Client: My target is ribosomal protein bL25 from Capnocytophaga: MQSITIKGSQRESVGKAASKALRNAGQVPCVLYGGDSVLHFSAPEAAFKSIVYTPNVYTAAIELGGKSYAAILQDIQFDPVSDKIIHVDFYQLHDDKEITIEVPIKITGTSPGVMAGGILRIVNRKLKVKALPAKLPDFVEVNISGMEMGNKLYVTKLPQEDYKIMHPDNTVVCQVRISRAAMKAAQEAAKAEKGAKKKK

My starting minibinder is: DDAEIAMYEAKMAMYEAFMKNVADMMADFRRLVAGMSASERIFLYYGIDSVREFYRNSYQMNLNKYNYHKAKYEEALREKARSQ

A model of the two together, with the target as the first chain:
Amino acid sequence: MQSITIKGSQRESVGKAASKALRNAGQVPCVLYGGDSVLHFSAPEAAFKSIVYTPNVYTAAIELGGKSYAAILQDIQFDPVSDKIIHVDFYQLHDDKEITIEVPIKITGTSPGVMAGGILRIVNRKLKVKALPAKLPDFVEVNISGMEMGNKLYVTKLPQEDYKIMHPDNTVVCQVRISRAAMKAAQEAAKAEKGAKKKK
Amino acid sequence: DDAEIAMYEAKMAMYEAFMKNVADMMADFRRLVAGMSASERIFLYYGIDSVREFYRNSYQMNLNKYNYHKAKYEEALREKARSQ
Repeated sequence: MQSITIKGSQRESVGKAASKALRNAGQVPCVLYGGDSVLHFSAPEAAFKSIVYTPNVYTAAIELGGKSYAAILQDIQFDPVSDKIIHVDFYQLHDDKEITIEVPIKITGTSPGVMAGGILRIVNRKLKVKALPAKLPDFVEVNISGMEMGNKLYVTKLPQEDYKIMHPDNTVVCQVRISRAAMKAAQEAAKAEKGAKKKK
Repeated sequence: DDAEIAMYEAKMAMYEAFMKNVADMMADFRRLVAGMSASERIFLYYGIDSVREFYRNSYQMNLNKYNYHKAKYEEALREKARSQ
């Protein structure tokens, strides 16, 4: 899991006017939760540049007044017109405490059901995982190599060695749906192939 | 061999139908991603990338099989023409 360092300034004043003034000065209002108290701070927008250019920036070392806090990115808010960062929420990490985060799935492998004309449908694009900070994954691998037509892949089939998936066992990650048009075309091809072998 | 020619033609039609299904799913997925916020695209990058790769590979595999049977179809037609 990639990490960035953010040098911040502790805020004494919060609210709409103070937050607008910070943004006009090129600063991003931020909040750090999960420790002894809620810390309000600001940091230059440039410090968040790597979030836009790398897919896996989930953790930060937040430096405030000579102290450093290990934190995870919880939420990021963009202005829909300018795409500038409006606000960032961080949750404090503790090396000895498990946390639960949502991570994206990553599809791997080739489904025999899809190769036979089935349709892959993604039911859950992200999953809640619980782990110590050092064991948090960037994604959950979903290997579809065993999926036949009509099959559903449940969370119980996914690797959970370093982390635990926090969903009920009957949670469907993806499925291979039957395509009537593709099945008809496959039936016609099979019939024609059988006819060619018979003539031999 | 007319039965062999019919078999290759049916295989071509089958893989063409499979390619159409993949192309339709790719178009639907493109529309889904276009509707996502910038934050969603960042956090779901691995999911988005892996689904695109899956569809691209699936399309290419079906195209390869279509081309194989097309070559066999054309060869069978040439052999029939020679025997007439």

What does the site look like?

Consultant: Binder helix 1 lies along the target helix spanning Ala182 to Lys199. Binder helix 2 crosses the target's strand residues Ile105 and Ile107, reaching Phe78 at one end and Met115 at the other. Structures and outcomes are computed rather than measured, with each verdict reflecting how a prediction model rates the variant's interface.

Client: How does the first trial, A38R/L44M, fare?

Consultant: The modelled interface improves, making this the current lead. In binder helix 2, Arg38 keeps alanine's contact with target Phe78, reaches Tyr53, and forms a salt bridge and backbone hydrogen bond with Asp83. Binder Met44 touches target Pro104 and Arg125 as well as Lys126. Either change could be responsible.

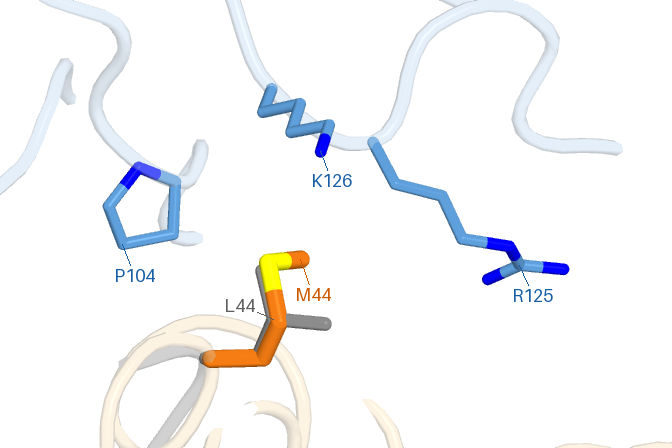
L44M beside target Pro104, Arg125 and Lys126, with the old side chain gray, the new one orange and target residues blue. Throughout, dashed lines are the polar contacts of just the one model drawn; some don't hold up in repeat predictions, and the text doesn't count them.

Client: What about E4D/M14E/R38E/I42A?

Consultant: It is strongly disfavored by the calculation, so the lead stands. No reliable placement emerges, leaving the new contacts unknown. Plausibly, binder Glu14 suits the target's alanine patch poorly, while Glu38 repels target Asp83, which arginine attracts.

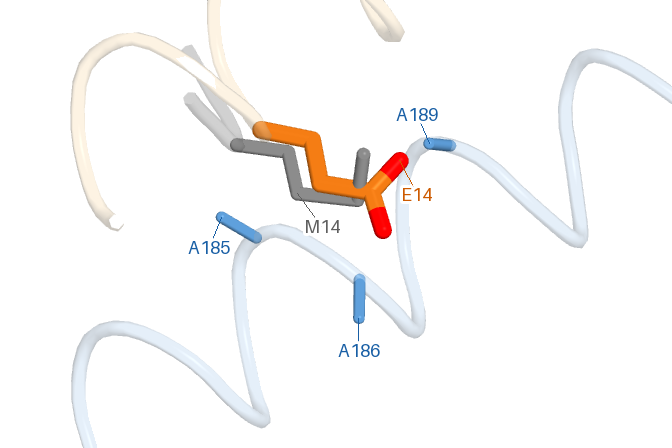
M14E with target Ala185, Ala186 and Ala189.

Client: And F43Y/Y45R?

Consultant: That pair is inferior by the score and is dropped. Binder residue 43 moves from target Glu102, Val103 and Pro104 to Leu73 and Ile76, hydrogen bonding to the latter's backbone. Binder Arg45 adds a bond to the target's Thr54 backbone, but Tyr46 loses its bond to target Asn56. The rearrangement may cost more than it gains.

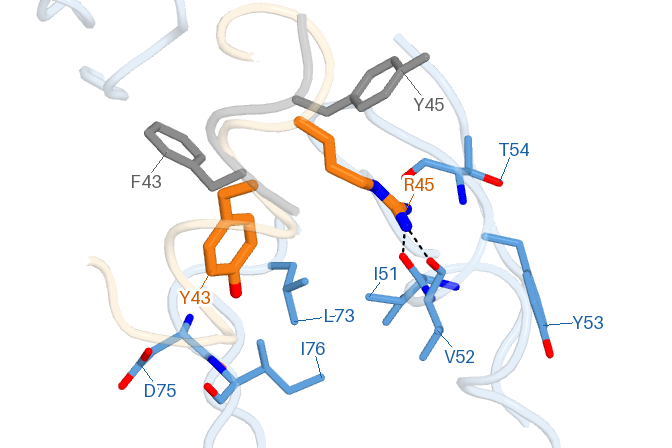
F43Y/Y45R near target Tyr53, Thr54, Leu73 and Ile76.

Client: What does G47Y do?

Consultant: It is favored by the calculation and joins the lead. In binder helix 2, Gly47 only grazes target Pro104 and Ile105. Tyrosine rests against target Ile105, Ile122 and Arg125, with a backbone-to-backbone hydrogen bond to Ile105. Binder Glu40 also gains a salt bridge to target Arg125. The ring probably fills space that glycine leaves empty.

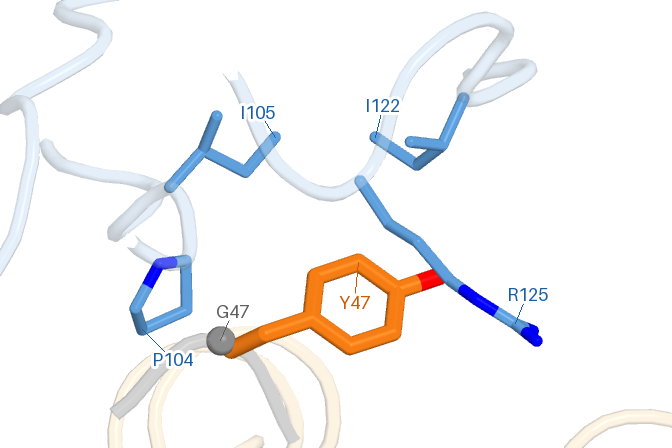
G47Y among target Pro104, Ile105, Ile122 and Arg125.

Client: How about L32E/M44L/Y45R/N62L?

Consultant: This variant is superior by the score and becomes the current lead. Binder Glu32 turns a glancing contact with target Arg125 into a salt bridge, and Leu62 meets target Met115, where asparagine has no steady partner. Restoring binder Leu44 gives up target Pro104, while Arg45 stays against target Pro55. The new charge pair and nonpolar contact are plausible contributors, though neither is isolated.

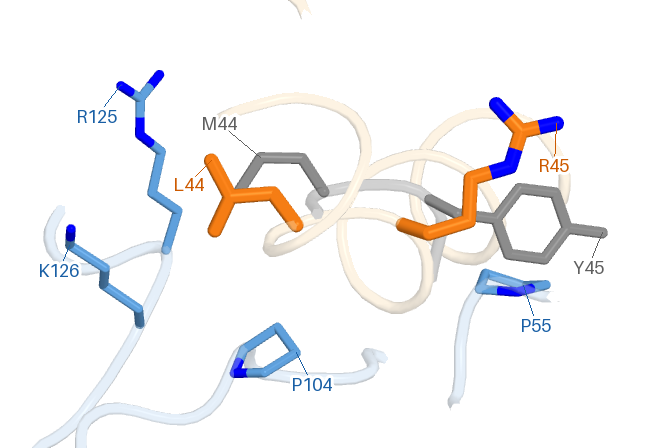
M44L/Y45R with target Pro55, Pro104, Arg125 and Lys126.

Client: What happens with M7L/I42F/F43M/V51S?

Consultant: The score is essentially level, and the lead stays. Binder Leu7 keeps methionine's partners, and Phe42 extends beyond target Phe78 to Ile51, Val52 and Ile76. However, binder Met43 loses target Tyr58, and the small Ser51 scarcely reaches target Ile107. Gains and losses may cancel.

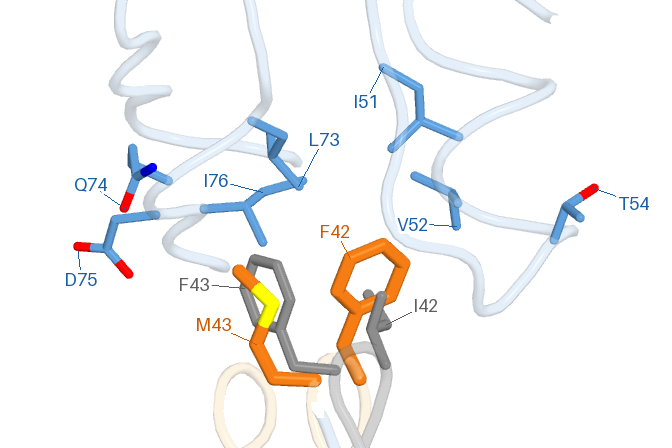
I42F/F43M near target Ile51, Val52, Leu73 and Ile76.

Client: And R38L/I42Q/F43D/L62V?

Consultant: The modelled interface deteriorates, so none is kept. Binder Leu38 cannot form the salt bridge to target Asp83. Binder Gln42 and Asp43 exchange packing against target Phe78, Tyr58 and Leu73 for a backbone hydrogen bond to Ile51 and a salt bridge to Lys126. Binder Val62 still touches target Met115. The polar links may not repay the lost nonpolar burial.

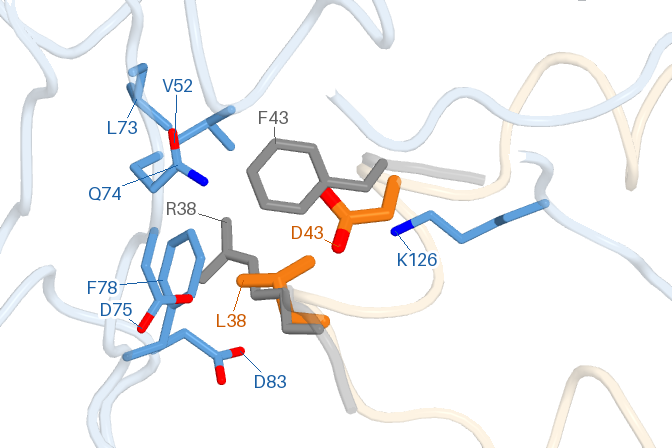
F43D/R38L with target Leu73, Phe78, Asp83 and Lys126.

Client: Where does F18M/M36Q/V51F/F54S land?

Consultant: It is disfavored by the calculation and set aside. Binder Met18 loses target Met115 and Ala182, while Ser54 trades a broad hydrophobic contact for a hydrogen bond to the target's Gly109 backbone. Binder Phe51 adds target Ile122, and Gln36, in the binder's loop, remains peripheral. No single change can be blamed.

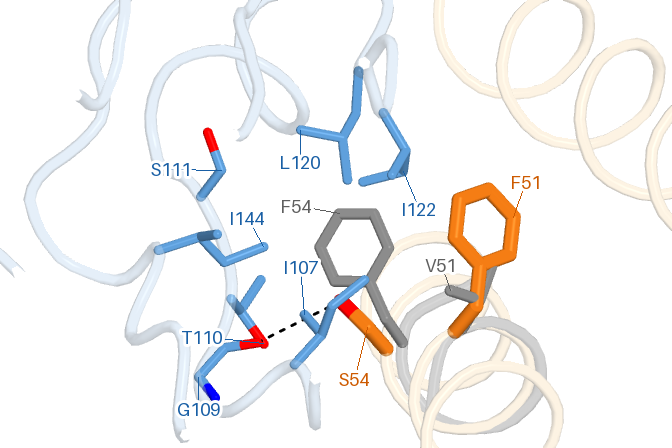
F54S/V51F among target Ile107, Gly109, Leu120, Ile122 and Ile144.

Client: What of I42M/R45S?

Consultant: It roughly ties with the lead, which is retained. Binder Met42 adds target Val52 and Ile76 to Phe78, whereas the shorter Ser45 almost lets go of target Pro55. The wider reach at 42 brings no net benefit in this pairing.

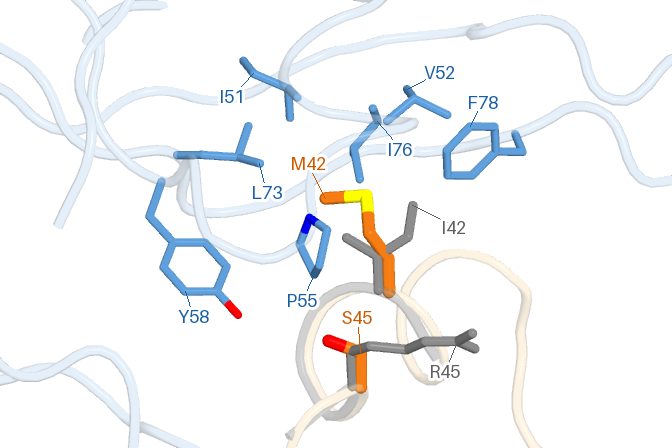
I42M/R45S near target Val52, Pro55, Ile76 and Phe78.

Client: And A17V/M26A, in binder helix 1?

Consultant: The calculation has no real preference, so the lead stays. Binder Val17 nestles against target Ala181, Ala182 and Ala185, where alanine only brushes Ala185. Binder residue 26 has no steady partner in either form. The contacts don't explain why the added packing earns nothing.

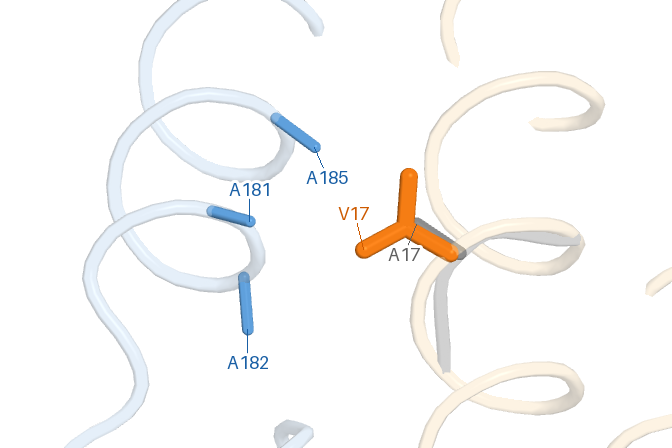
A17V beside target Ala181, Ala182 and Ala185.

Client: How does M7Y/F18W/M36H/S50M do?

Consultant: The modelled interface deteriorates sharply, and the set is discarded. Binder Trp18 adds hydrogen bonds to the target's Ala116 and Ala182 backbones, and His36 bonds to target Arg125. But binder Tyr7 loses target Ala196, and Met50 lacks serine's bond to the target's Ile107 backbone. The salt bridge from binder Lys11 to target Glu193 also disappears. Bulkier side chains may unsettle the fit of both helices.

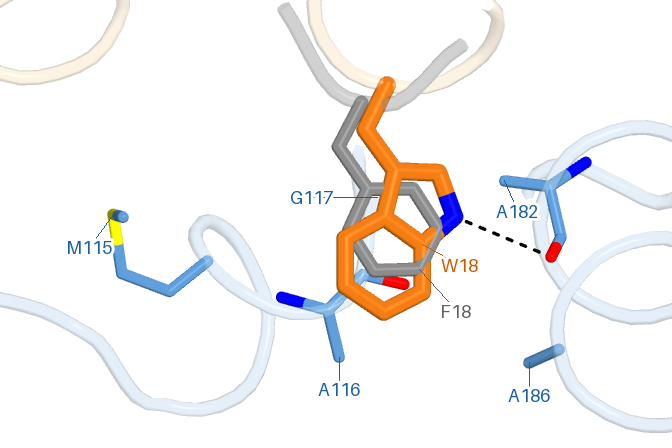
F18W with target Met115, Ala116, Gly117 and Ala182.

Client: What about R38V alone?

Consultant: It is comparable by the score, and the lead keeps Arg38. Valine retains target Phe78 but gives up every link to Asp83. That suggests the salt bridge is dispensable in this background.

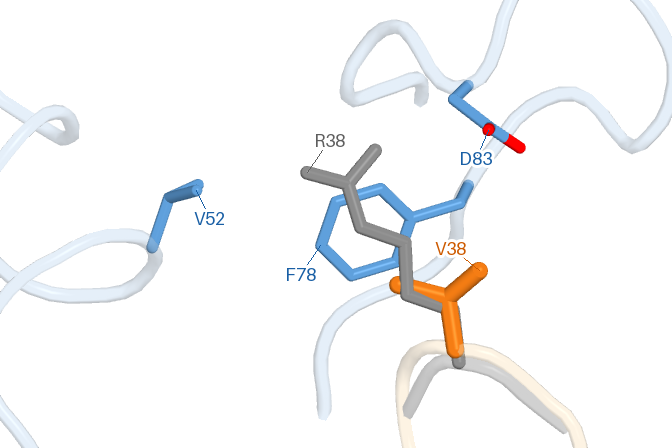
R38V near target Val52, Phe78 and Asp83.

Client: And R38A/I42Y/F43Y/S58Q?

Consultant: This trial is inferior by the score and goes no further. Binder Ala38 loses target Asp83, and Tyr42 leaves target Phe78 for Ile51 and Ile76. Binder Tyr43 loses target Leu73 and the hydrogen bond to Tyr58. Binder Gln58 gains contacts around target Ser111 and Val114. Disturbed packing at the start of helix 2 may be the cost.

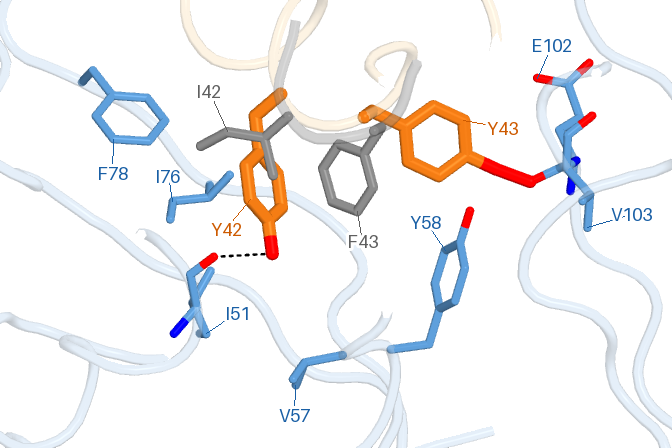
F43Y/I42Y among target Ile51, Tyr58, Ile76 and Phe78.

Client: What does K65A do?

Consultant: The modelled interface holds steady, and the lead is unchanged. Shortening binder Lys65 removes its contact with target Met115. Binder Met61 and Leu62 also cover that methionine, which may make the lysine redundant.

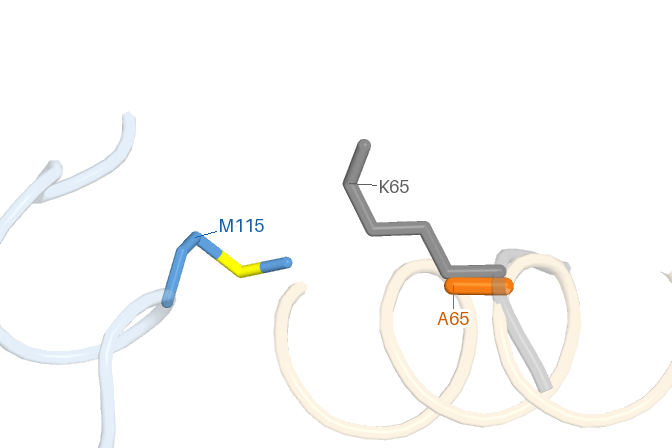
K65A beside target Met115.

Client: And F54E?

Consultant: It comes out about even by the score, so Phe54 stays. That binder ring touches target Ile107, Ser111, Val114, Leu120 and Ile144, whereas glutamate keeps only the isoleucines. A charge in such nonpolar surroundings would usually be costly. New packing elsewhere, including binder Val51 against target Ile122, might compensate, but the contacts don't fully explain the tolerance.

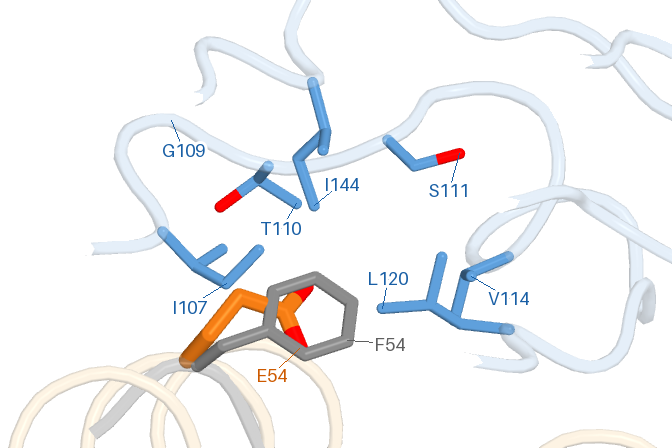
F54E among target Ile107, Val114, Leu120 and Ile144.

Client: How does E32R/L62P fare?

Consultant: The calculation disfavors it, and the lead stands. Binder Arg32 loses the salt bridge to target Arg125 and brings a like charge nearby. Binder Pro62 loses target Met115 and, lacking a backbone amide hydrogen, may distort helix 2. Either could account for the decline.

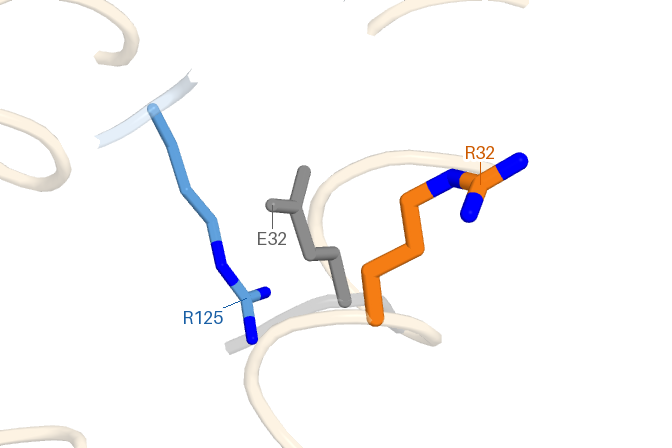
E32R beside target Arg125.

Client: What about E9K/F43M?

Consultant: The score hardly moves, and neither change is adopted. Binder residue 9 has no steady target partner with either charge. Binder Met43 gives up target Tyr58 and Leu73 and merely skims Pro104, so the phenylalanine's contacts appear replaceable.

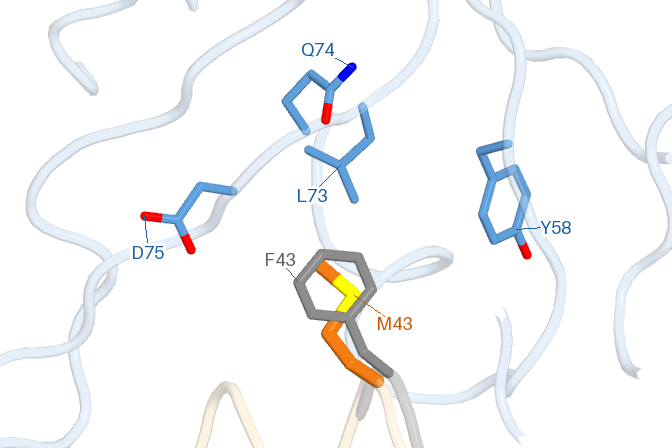
F43M near target Tyr58, Leu73, Gln74 and Asp75.

Client: Which design is best overall?

Consultant: The lead from the fifth trial, carrying L32E/A38R/Y45R/G47Y/N62L relative to the start. It is far superior to the start by the score, and its interface is confidently predicted.

Its sequence is: DDAEIAMYEAKMAMYEAFMKNVADMMADFRREVAGMSRSERIFLRYYIDSVREFYRNSYQMLLNKYNYHKAKYEEALREKARSQ

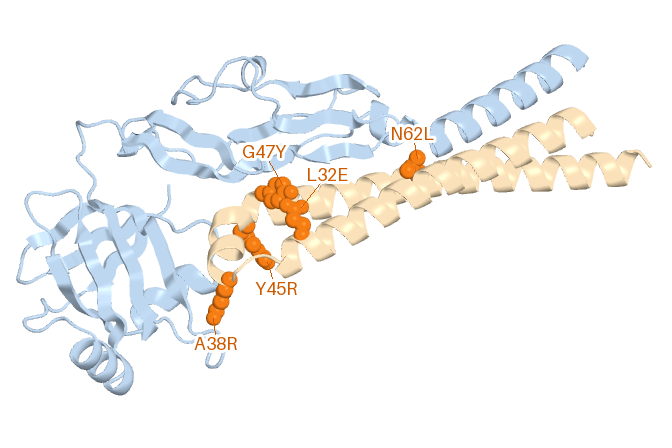
The final complex, with the target pale blue, the binder pale orange and side chains that differ from the start as orange spheres.

Client: So what does this target want from a binder?

Consultant: The predictions most clearly favor tyrosine over glycine at binder position 47, covering target Ile105, Ile122 and Arg125. They also favor a combination that includes an acid at 32 facing target Arg125 and a leucine at 62 against target Met115.

In the favored models, binder Met7, Met14 and Phe18 lay nonpolar side chains along the target's alanine-rich helix, and Lys11 pairs with target Glu193. Binder Tyr46 and Ser50 hydrogen bond to target Asn56 and the Ile107 backbone, respectively, while nonpolar residues at 42 and 43 meet target Phe78 and Leu73. These roles are not tested singly. Positions 38, 54 and 65 each tolerate a substitution that sheds contacts.

The calculation disfavors sets containing acids at binder positions 14 and 38, tyrosine or aspartate at 43, added bulk at 7, 18 and 50, or arginine at 32 with proline at 62, as well as F18M/M36Q/V51F/F54S. Those changes come in groups, so the predictions argue for avoiding the combinations without ruling out each member.